The target is inositol monophosphatase from Bartonella.

Target sequence: MTETNEKKQYLHLVFGGELKNLKSNQFKNPDDLDVVGIFSSYQSAKEAWQAKAQSSVDNALQRYYIVDLHQFLDTETGDAE

Starting antibody Fv, numbered sequentially along each chain: VH: QVQLQESGPGLVKPSETLSLTCTVSGFSISRGYWHWVRQAPGKGLEWLGVIIGSGDSDYNTPFTSRLTISVDTSKNQFSLKLSSVTAADTAVYYCARSLSDALEHWGQGTLVTVSS VL: EIVLTQSPDFQSVTPKEKVTITCRASQSVSPFLHWYQQKPDQSPKLLIKHAYELESGIPSRFSGSGSGTDFTLTINSLEAEDAATYYCQQSVNRPDTFGQGTKLEIK

All structures and effects on binding below are a prediction model's best guesses, not measurements.

Q: What does heavy-chain S100K, in CDR-H3, do to the starting design?

A: The modelled interface improves, and this variant becomes the parent, the design on which further swaps are made. With Ser100, the antibody cannot be placed reliably on the target. Heavy-chain Lys100 lies against target Trp49 and Ala53 and hydrogen-bonds to target Ser56 and the Gln62 backbone. Its long, amine-tipped side chain probably reaches partners that serine cannot.

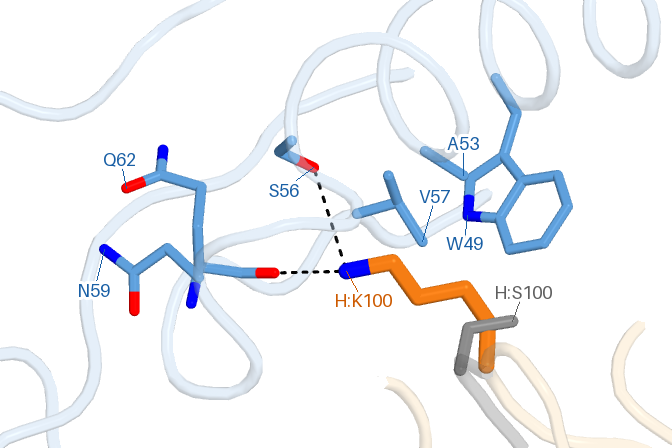
Heavy-chain S100K, with the old side chain in gray, the new one in orange, and target residues including Trp49, Ser56 and Gln62 in blue. These views use one predicted model apiece and draw its polar contacts as dashes; only those that persist from model to model count as bonds in the text.

Q: How does heavy-chain I52Y, in CDR-H2, fare?

A: It is strongly disfavored by the calculation, so the parent stays. Heavy-chain Ile52 nestles against a nonpolar patch formed by target loop residues Leu22, Ala60 and Leu61. With tyrosine, no dependable binding arrangement emerges, which suggests that the ring is too bulky for this spot.

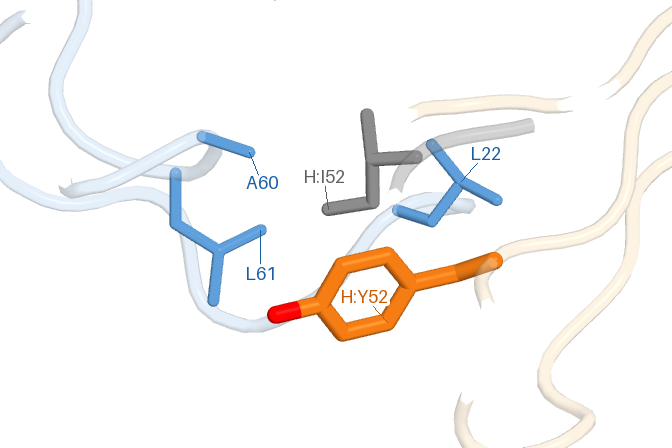
Heavy-chain I52Y beside target Leu22, Ala60 and Leu61.

Q: What follows from light-chain S30M/S91E, in CDR-L1 and CDR-L3?

A: The pair is predicted to be neutral and is not kept. Light-chain Ser30 only grazes target Ile66, whereas methionine rests on target Tyr42. Light-chain position 91 bonds to target Arg63 through its own backbone, which serine and glutamate both supply. Heavy-chain Tyr33 and Lys100 also pick up contacts, without a net gain.

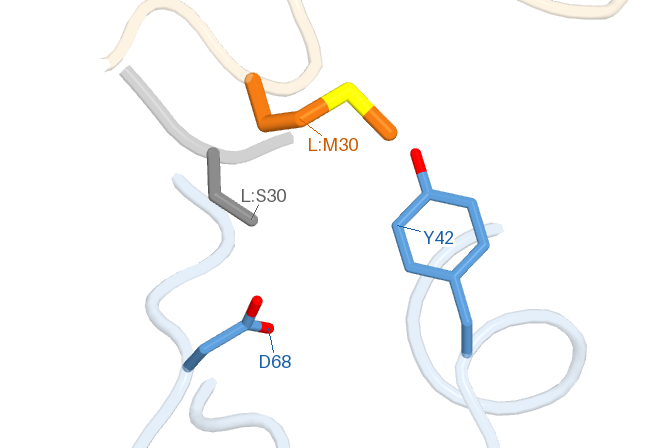
Light-chain S30M with target Tyr42 and Asp68.

Q: How does heavy-chain R31T/I52L, in CDR-H1 and CDR-H2, compare with the parent?

A: Predicted affinity is higher, and both swaps are carried forward. Heavy-chain Arg31 gives up a salt bridge to target Asp58, and threonine finds no lasting partner. Heavy-chain Leu52 covers the same patch as isoleucine, while heavy-chain Lys100 gains a hydrogen bond to the target Asn59 backbone. Leucine's different branching may fit better, but this step cannot assign the credit to either swap.

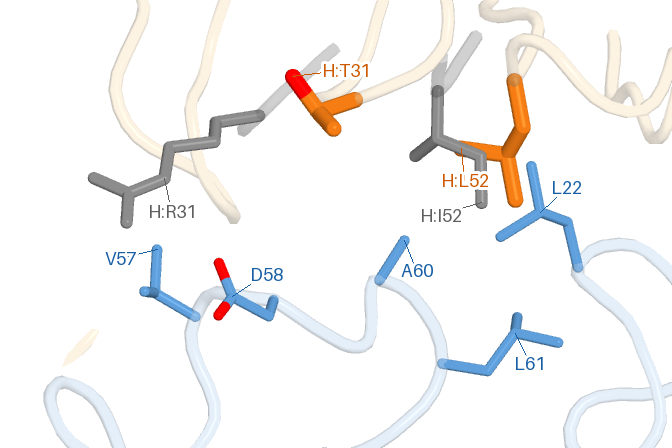
Heavy-chain R31T/I52L with target Leu22, Asp58, Ala60 and Leu61.

Q: What is the effect of heavy-chain D58A/K100Y, in CDR-H2 and CDR-H3?

A: The modelled interface deteriorates, and the parent stands. Heavy-chain Ala58 still touches target Leu22 and Lys23 but lacks aspartate's salt bridge to the latter. Heavy-chain Tyr100 trades lysine's hydrogen bonds to the backbone of target Ser56, Asn59 and Gln62 for packing against target Trp49, Ala53 and Arg63 and hydrogen bonds to Arg63 and Tyr64. Light-chain contacts shift too. Either swap's lost polar interactions could account for the decline.

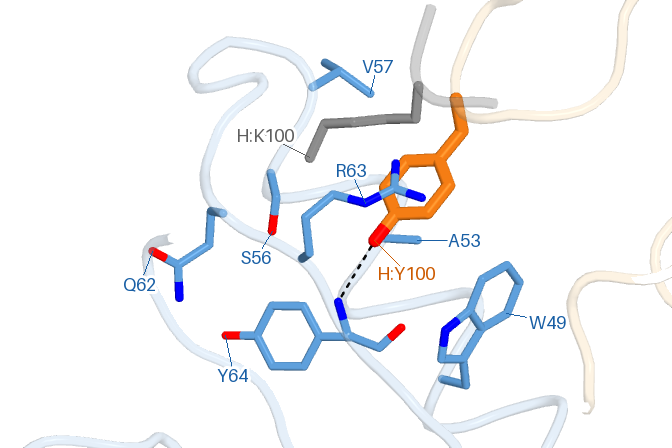
Heavy-chain K100Y among target Trp49, Ala53, Ser56, Gln62, Arg63 and Tyr64.

Q: What happens with light-chain Y52D, in CDR-L2?

A: This swap is predicted to be beneficial and joins the parent. Light-chain Tyr52 merely leans on target Lys46, a helix residue, whereas aspartate forms a salt bridge with it. Light-chain Pro31, His50 and Glu53 also engage that lysine, through packing, a backbone hydrogen bond and a salt bridge respectively. Matching its positive charge appears to draw the surrounding loops into place.

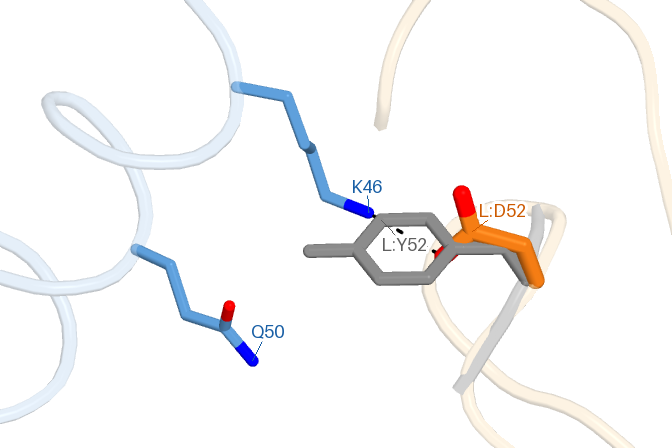
Light-chain Y52D near target Lys46 and Gln50.

Q: Where does heavy-chain D56M/K100Y, in CDR-H2 and CDR-H3, stand against the parent?

A: It is inferior by the score and is set aside. Heavy-chain Met56 keeps aspartate's contact with target Asn21 and Leu22 and adds Leu61, but loses the hydrogen bond to the Leu22 backbone. Heavy-chain Tyr100 again abandons lysine's backbone partners for the surface around target Trp49, and the backbone bond from light-chain Val92 to target Arg63 disappears. Extra packing seems not to repay these losses, though the two swaps cannot be separated.

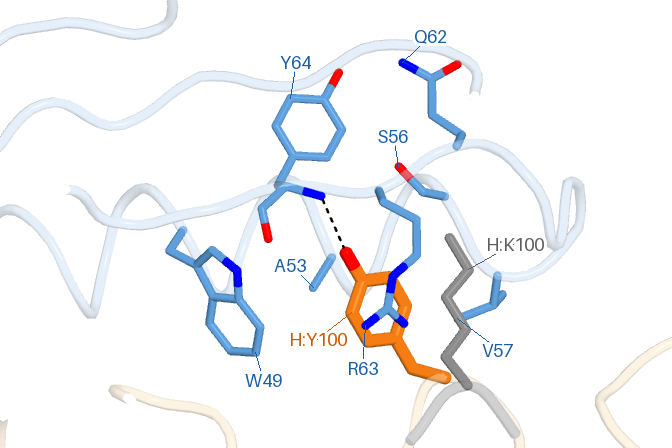
Heavy-chain K100Y with target Trp49, Ser56, Val57, Gln62 and Arg63.

Q: Does light-chain S28H, in CDR-L1, alter the prediction?

A: Predicted affinity is essentially unchanged, and serine stays. Light-chain Ser28 has only a glancing contact with target Asp68, while histidine hydrogen-bonds to the target Ile66 backbone. A bond at the fringe of an interface may do little more than replace one to water.

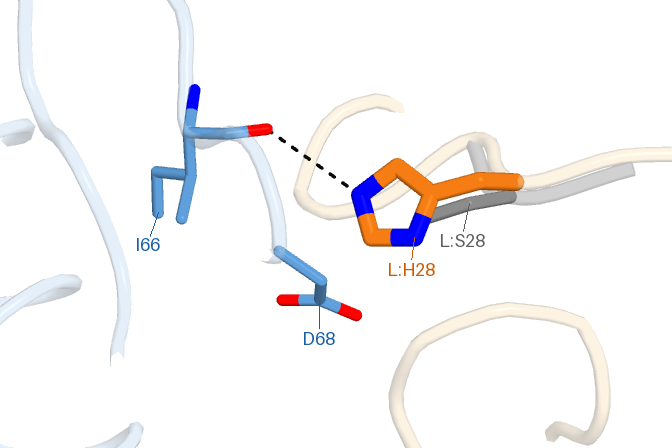
Light-chain S28H next to target Ile66 and Asp68.

Q: What comes of light-chain P31Y, in the same loop?

A: The calculation disfavors it, so proline is retained. Light-chain Pro31 fits against target Lys46, Trp49 and Ile66, whereas tyrosine contacts target Tyr42 instead. Light-chain Ser30 and Ser67 lose their hold on that same target residue, and heavy-chain Lys100 parts from target Val57. The compact proline ring probably fills a recess that tyrosine cannot enter.

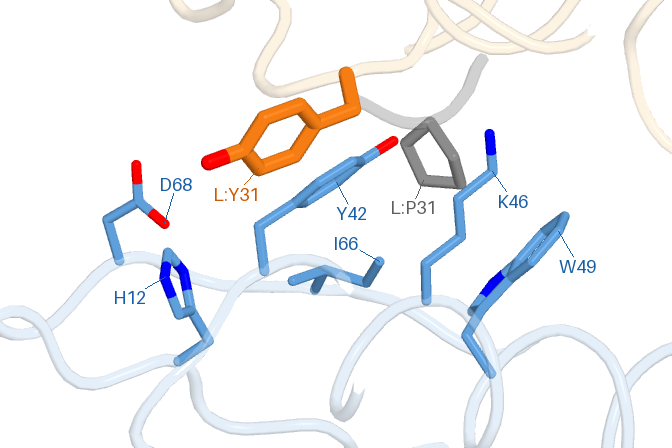
Light-chain P31Y with target Tyr42, Lys46, Trp49 and Ile66.

Q: How does heavy-chain D56Y/light-chain D52L, in CDR-H2 and CDR-L2, turn out?

A: The modelled interface deteriorates sharply, and neither swap is kept. In the parent, heavy-chain Asp56 hydrogen-bonds to the target Leu22 backbone and light-chain Asp52 pairs with target Lys46. The variant's placement is too uncertain for its contacts to be read. Removing polar anchors from both chains at once is a plausible cause, with each one's share unknown.

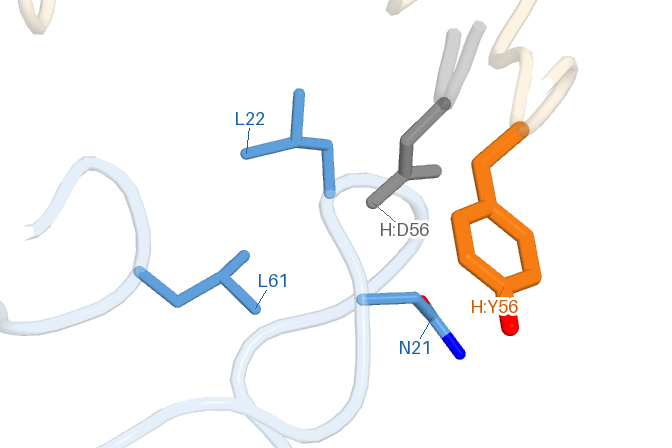
Heavy-chain D56Y beside target Asn21, Leu22 and Leu61.

Q: What about heavy-chain L52W/light-chain D52Y, also in CDR-H2 and CDR-L2?

A: The combination is predicted to be highly deleterious, leaving the parent in place. Heavy-chain Leu52 covers target Leu22, Ala60 and Leu61, and light-chain Asp52 bridges to target Lys46, but the variant yields no trustworthy complex. The parent from the fourth step docks well with light-chain Tyr52 and differs only in lacking the tryptophan, so the collapse points to heavy-chain Trp52. As with tyrosine there, bulk is the likely problem.

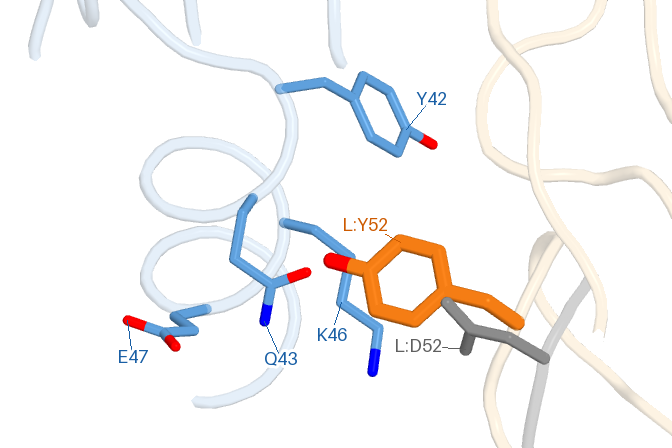
Light-chain D52Y with target Tyr42, Gln43, Lys46 and Glu47.

Q: What does light-chain H50F/V92L, in CDR-L2 and CDR-L3, do?

A: It is favored by the calculation and becomes the parent. Like histidine, light-chain Phe50 lies against target Trp49 and bonds through its backbone to target Lys46. Light-chain Leu92 keeps valine's backbone bond to target Arg63 and also reaches target Tyr65, as light-chain Phe32 now does. Heavy-chain Asp101 gains a salt bridge to target Arg63, while heavy-chain Lys100 loses its bond to the target Ser56 side chain. Fuller nonpolar cover of the target's aromatic rings may explain the gain, but neither swap is tested alone.

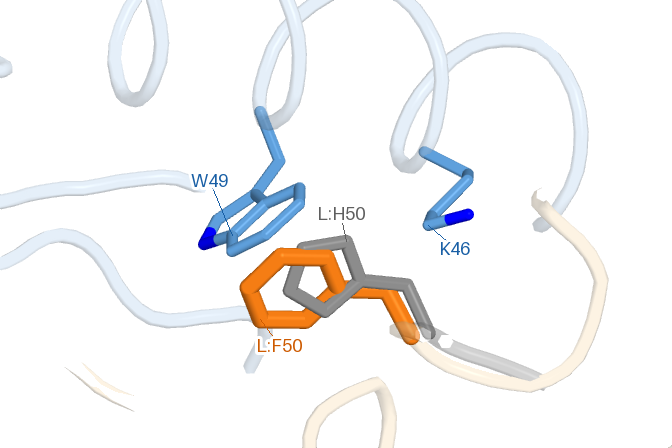
Light-chain H50F against target Lys46 and Trp49.

Q: How does the design respond to light-chain D52W/L92E, in those same loops?

A: Predicted affinity is lower, so both swaps are dropped. Light-chain Trp52 touches target Lys46 without aspartate's salt bridge, and light-chain Pro31 and Phe50 lose contacts with that lysine. Light-chain Glu92 preserves the backbone bond to target Arg63 but not leucine's contact with target Tyr65. Each swap seems to spoil a chemical match, one of charge and one of nonpolar surface.

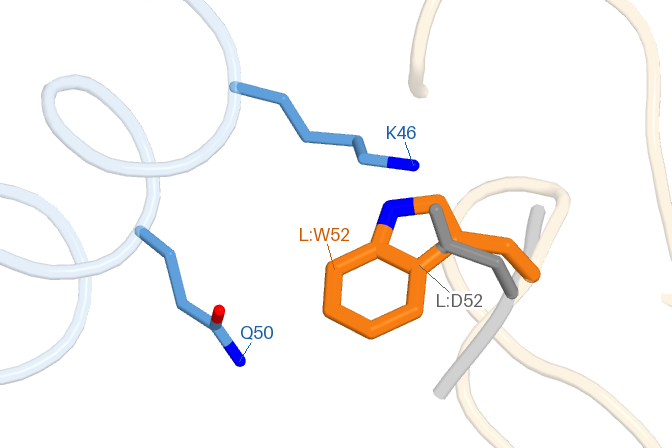
Light-chain D52W near target Lys46 and Gln50.

Q: What results from heavy-chain K100Y/light-chain E53T, in CDR-H3 and CDR-L2?

A: By the score this variant is inferior, and the parent holds. Heavy-chain Tyr100 meets target Trp49, Ala53 and the Tyr64 backbone in place of lysine's hydrogen-bond network. Light-chain Glu53 has a salt bridge to target Lys46 and a hydrogen bond to target Gln50, whereas the shorter, uncharged threonine only brushes the lysine. Both losses may contribute.

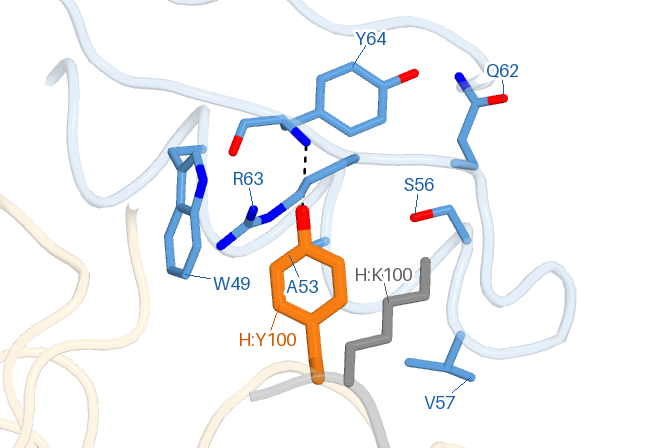
Heavy-chain K100Y with target Trp49, Ala53, Ser56, Gln62 and Tyr64.

Q: How does heavy-chain K100R, in CDR-H3, compare?

A: It is predicted to be deleterious, and lysine stays. Arginine keeps the positive charge, the contact with target Val57 and the bonds to the target Ser56 and Gln62 backbone. However, it misses target Asn59 and rests on target Ala53 instead of Ala60. Charge alone is apparently not enough, and lysine's small amine may suit this loop better than a broad, flat guanidinium group.

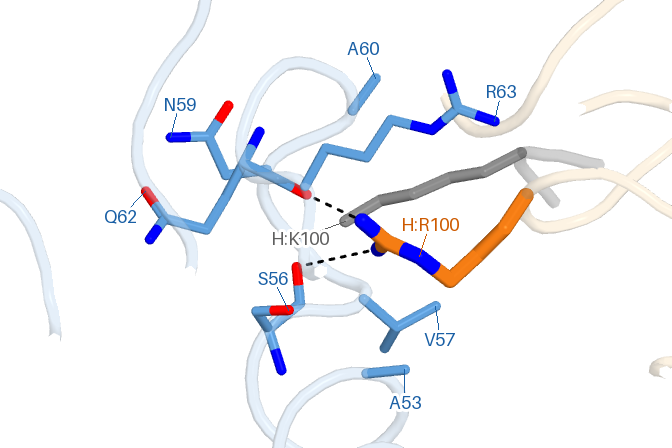
Heavy-chain K100R among target Ala53, Ser56, Val57, Asn59, Ala60 and Gln62.

The best design overall is the parent from the twelfth step, with heavy-chain R31T/I52L/S100K and light-chain H50F/Y52D/V92L. Its predicted affinity is far higher than that of the start, and its interface is modelled with confidence.

Its sequence is: VH: QVQLQESGPGLVKPSETLSLTCTVSGFSISTGYWHWVRQAPGKGLEWLGVILGSGDSDYNTPFTSRLTISVDTSKNQFSLKLSSVTAADTAVYYCARSLKDALEHWGQGTLVTVSS VL: EIVLTQSPDFQSVTPKEKVTITCRASQSVSPFLHWYQQKPDQSPKLLIKFADELESGIPSRFSGSGSGTDFTLTINSLEAEDAATYYCQQSLNRPDTFGQGTKLEIK

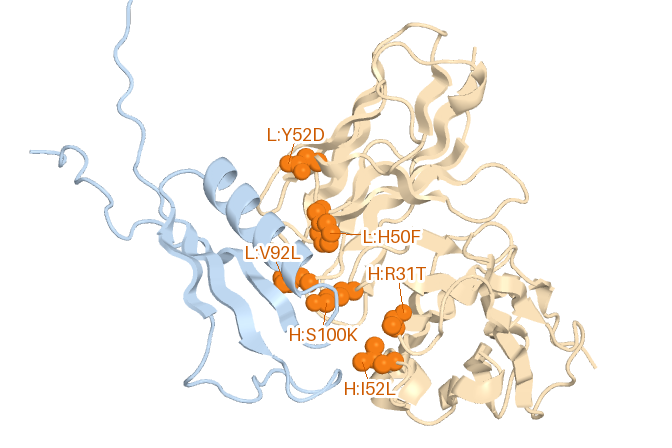
The whole final complex, with the target in pale blue, the antibody in pale orange, and side chains that differ from the start as orange spheres.

For this target, the predictions favor lysine at heavy-chain position 100, where it bonds to the backbone of target Ser56, Asn59 and Gln62, with heavy-chain Asp101 alongside to pair with target Arg63. They favor a medium-sized aliphatic residue such as leucine at heavy-chain position 52, against target Leu22 and Ala60. Heavy-chain Tyr33, Asp56 and Asp58 surround that patch, the first two hydrogen-bonding to the target backbone.

On the light chain, the favored design offers acidic Asp52 and Glu53 to target Lys46. Compact light-chain Pro31 and aromatic Phe32 and Phe50 cover target Trp49, and nonpolar light-chain Leu92 reaches target Tyr65. The backbone at light-chain positions 91 and 92 holds target Arg63, while the swaps tried at light-chain positions 28, 30 and 91 make little difference.

The predictions argue against large aromatic rings at heavy-chain position 52, tyrosine at light-chain positions 31 and 52, and arginine at heavy-chain position 100. Tyrosine at that last position, glutamate at light-chain position 92, and removal of the acids at heavy-chain positions 56 and 58 or light-chain position 53 also look unfavorable, although that evidence comes only from paired swaps.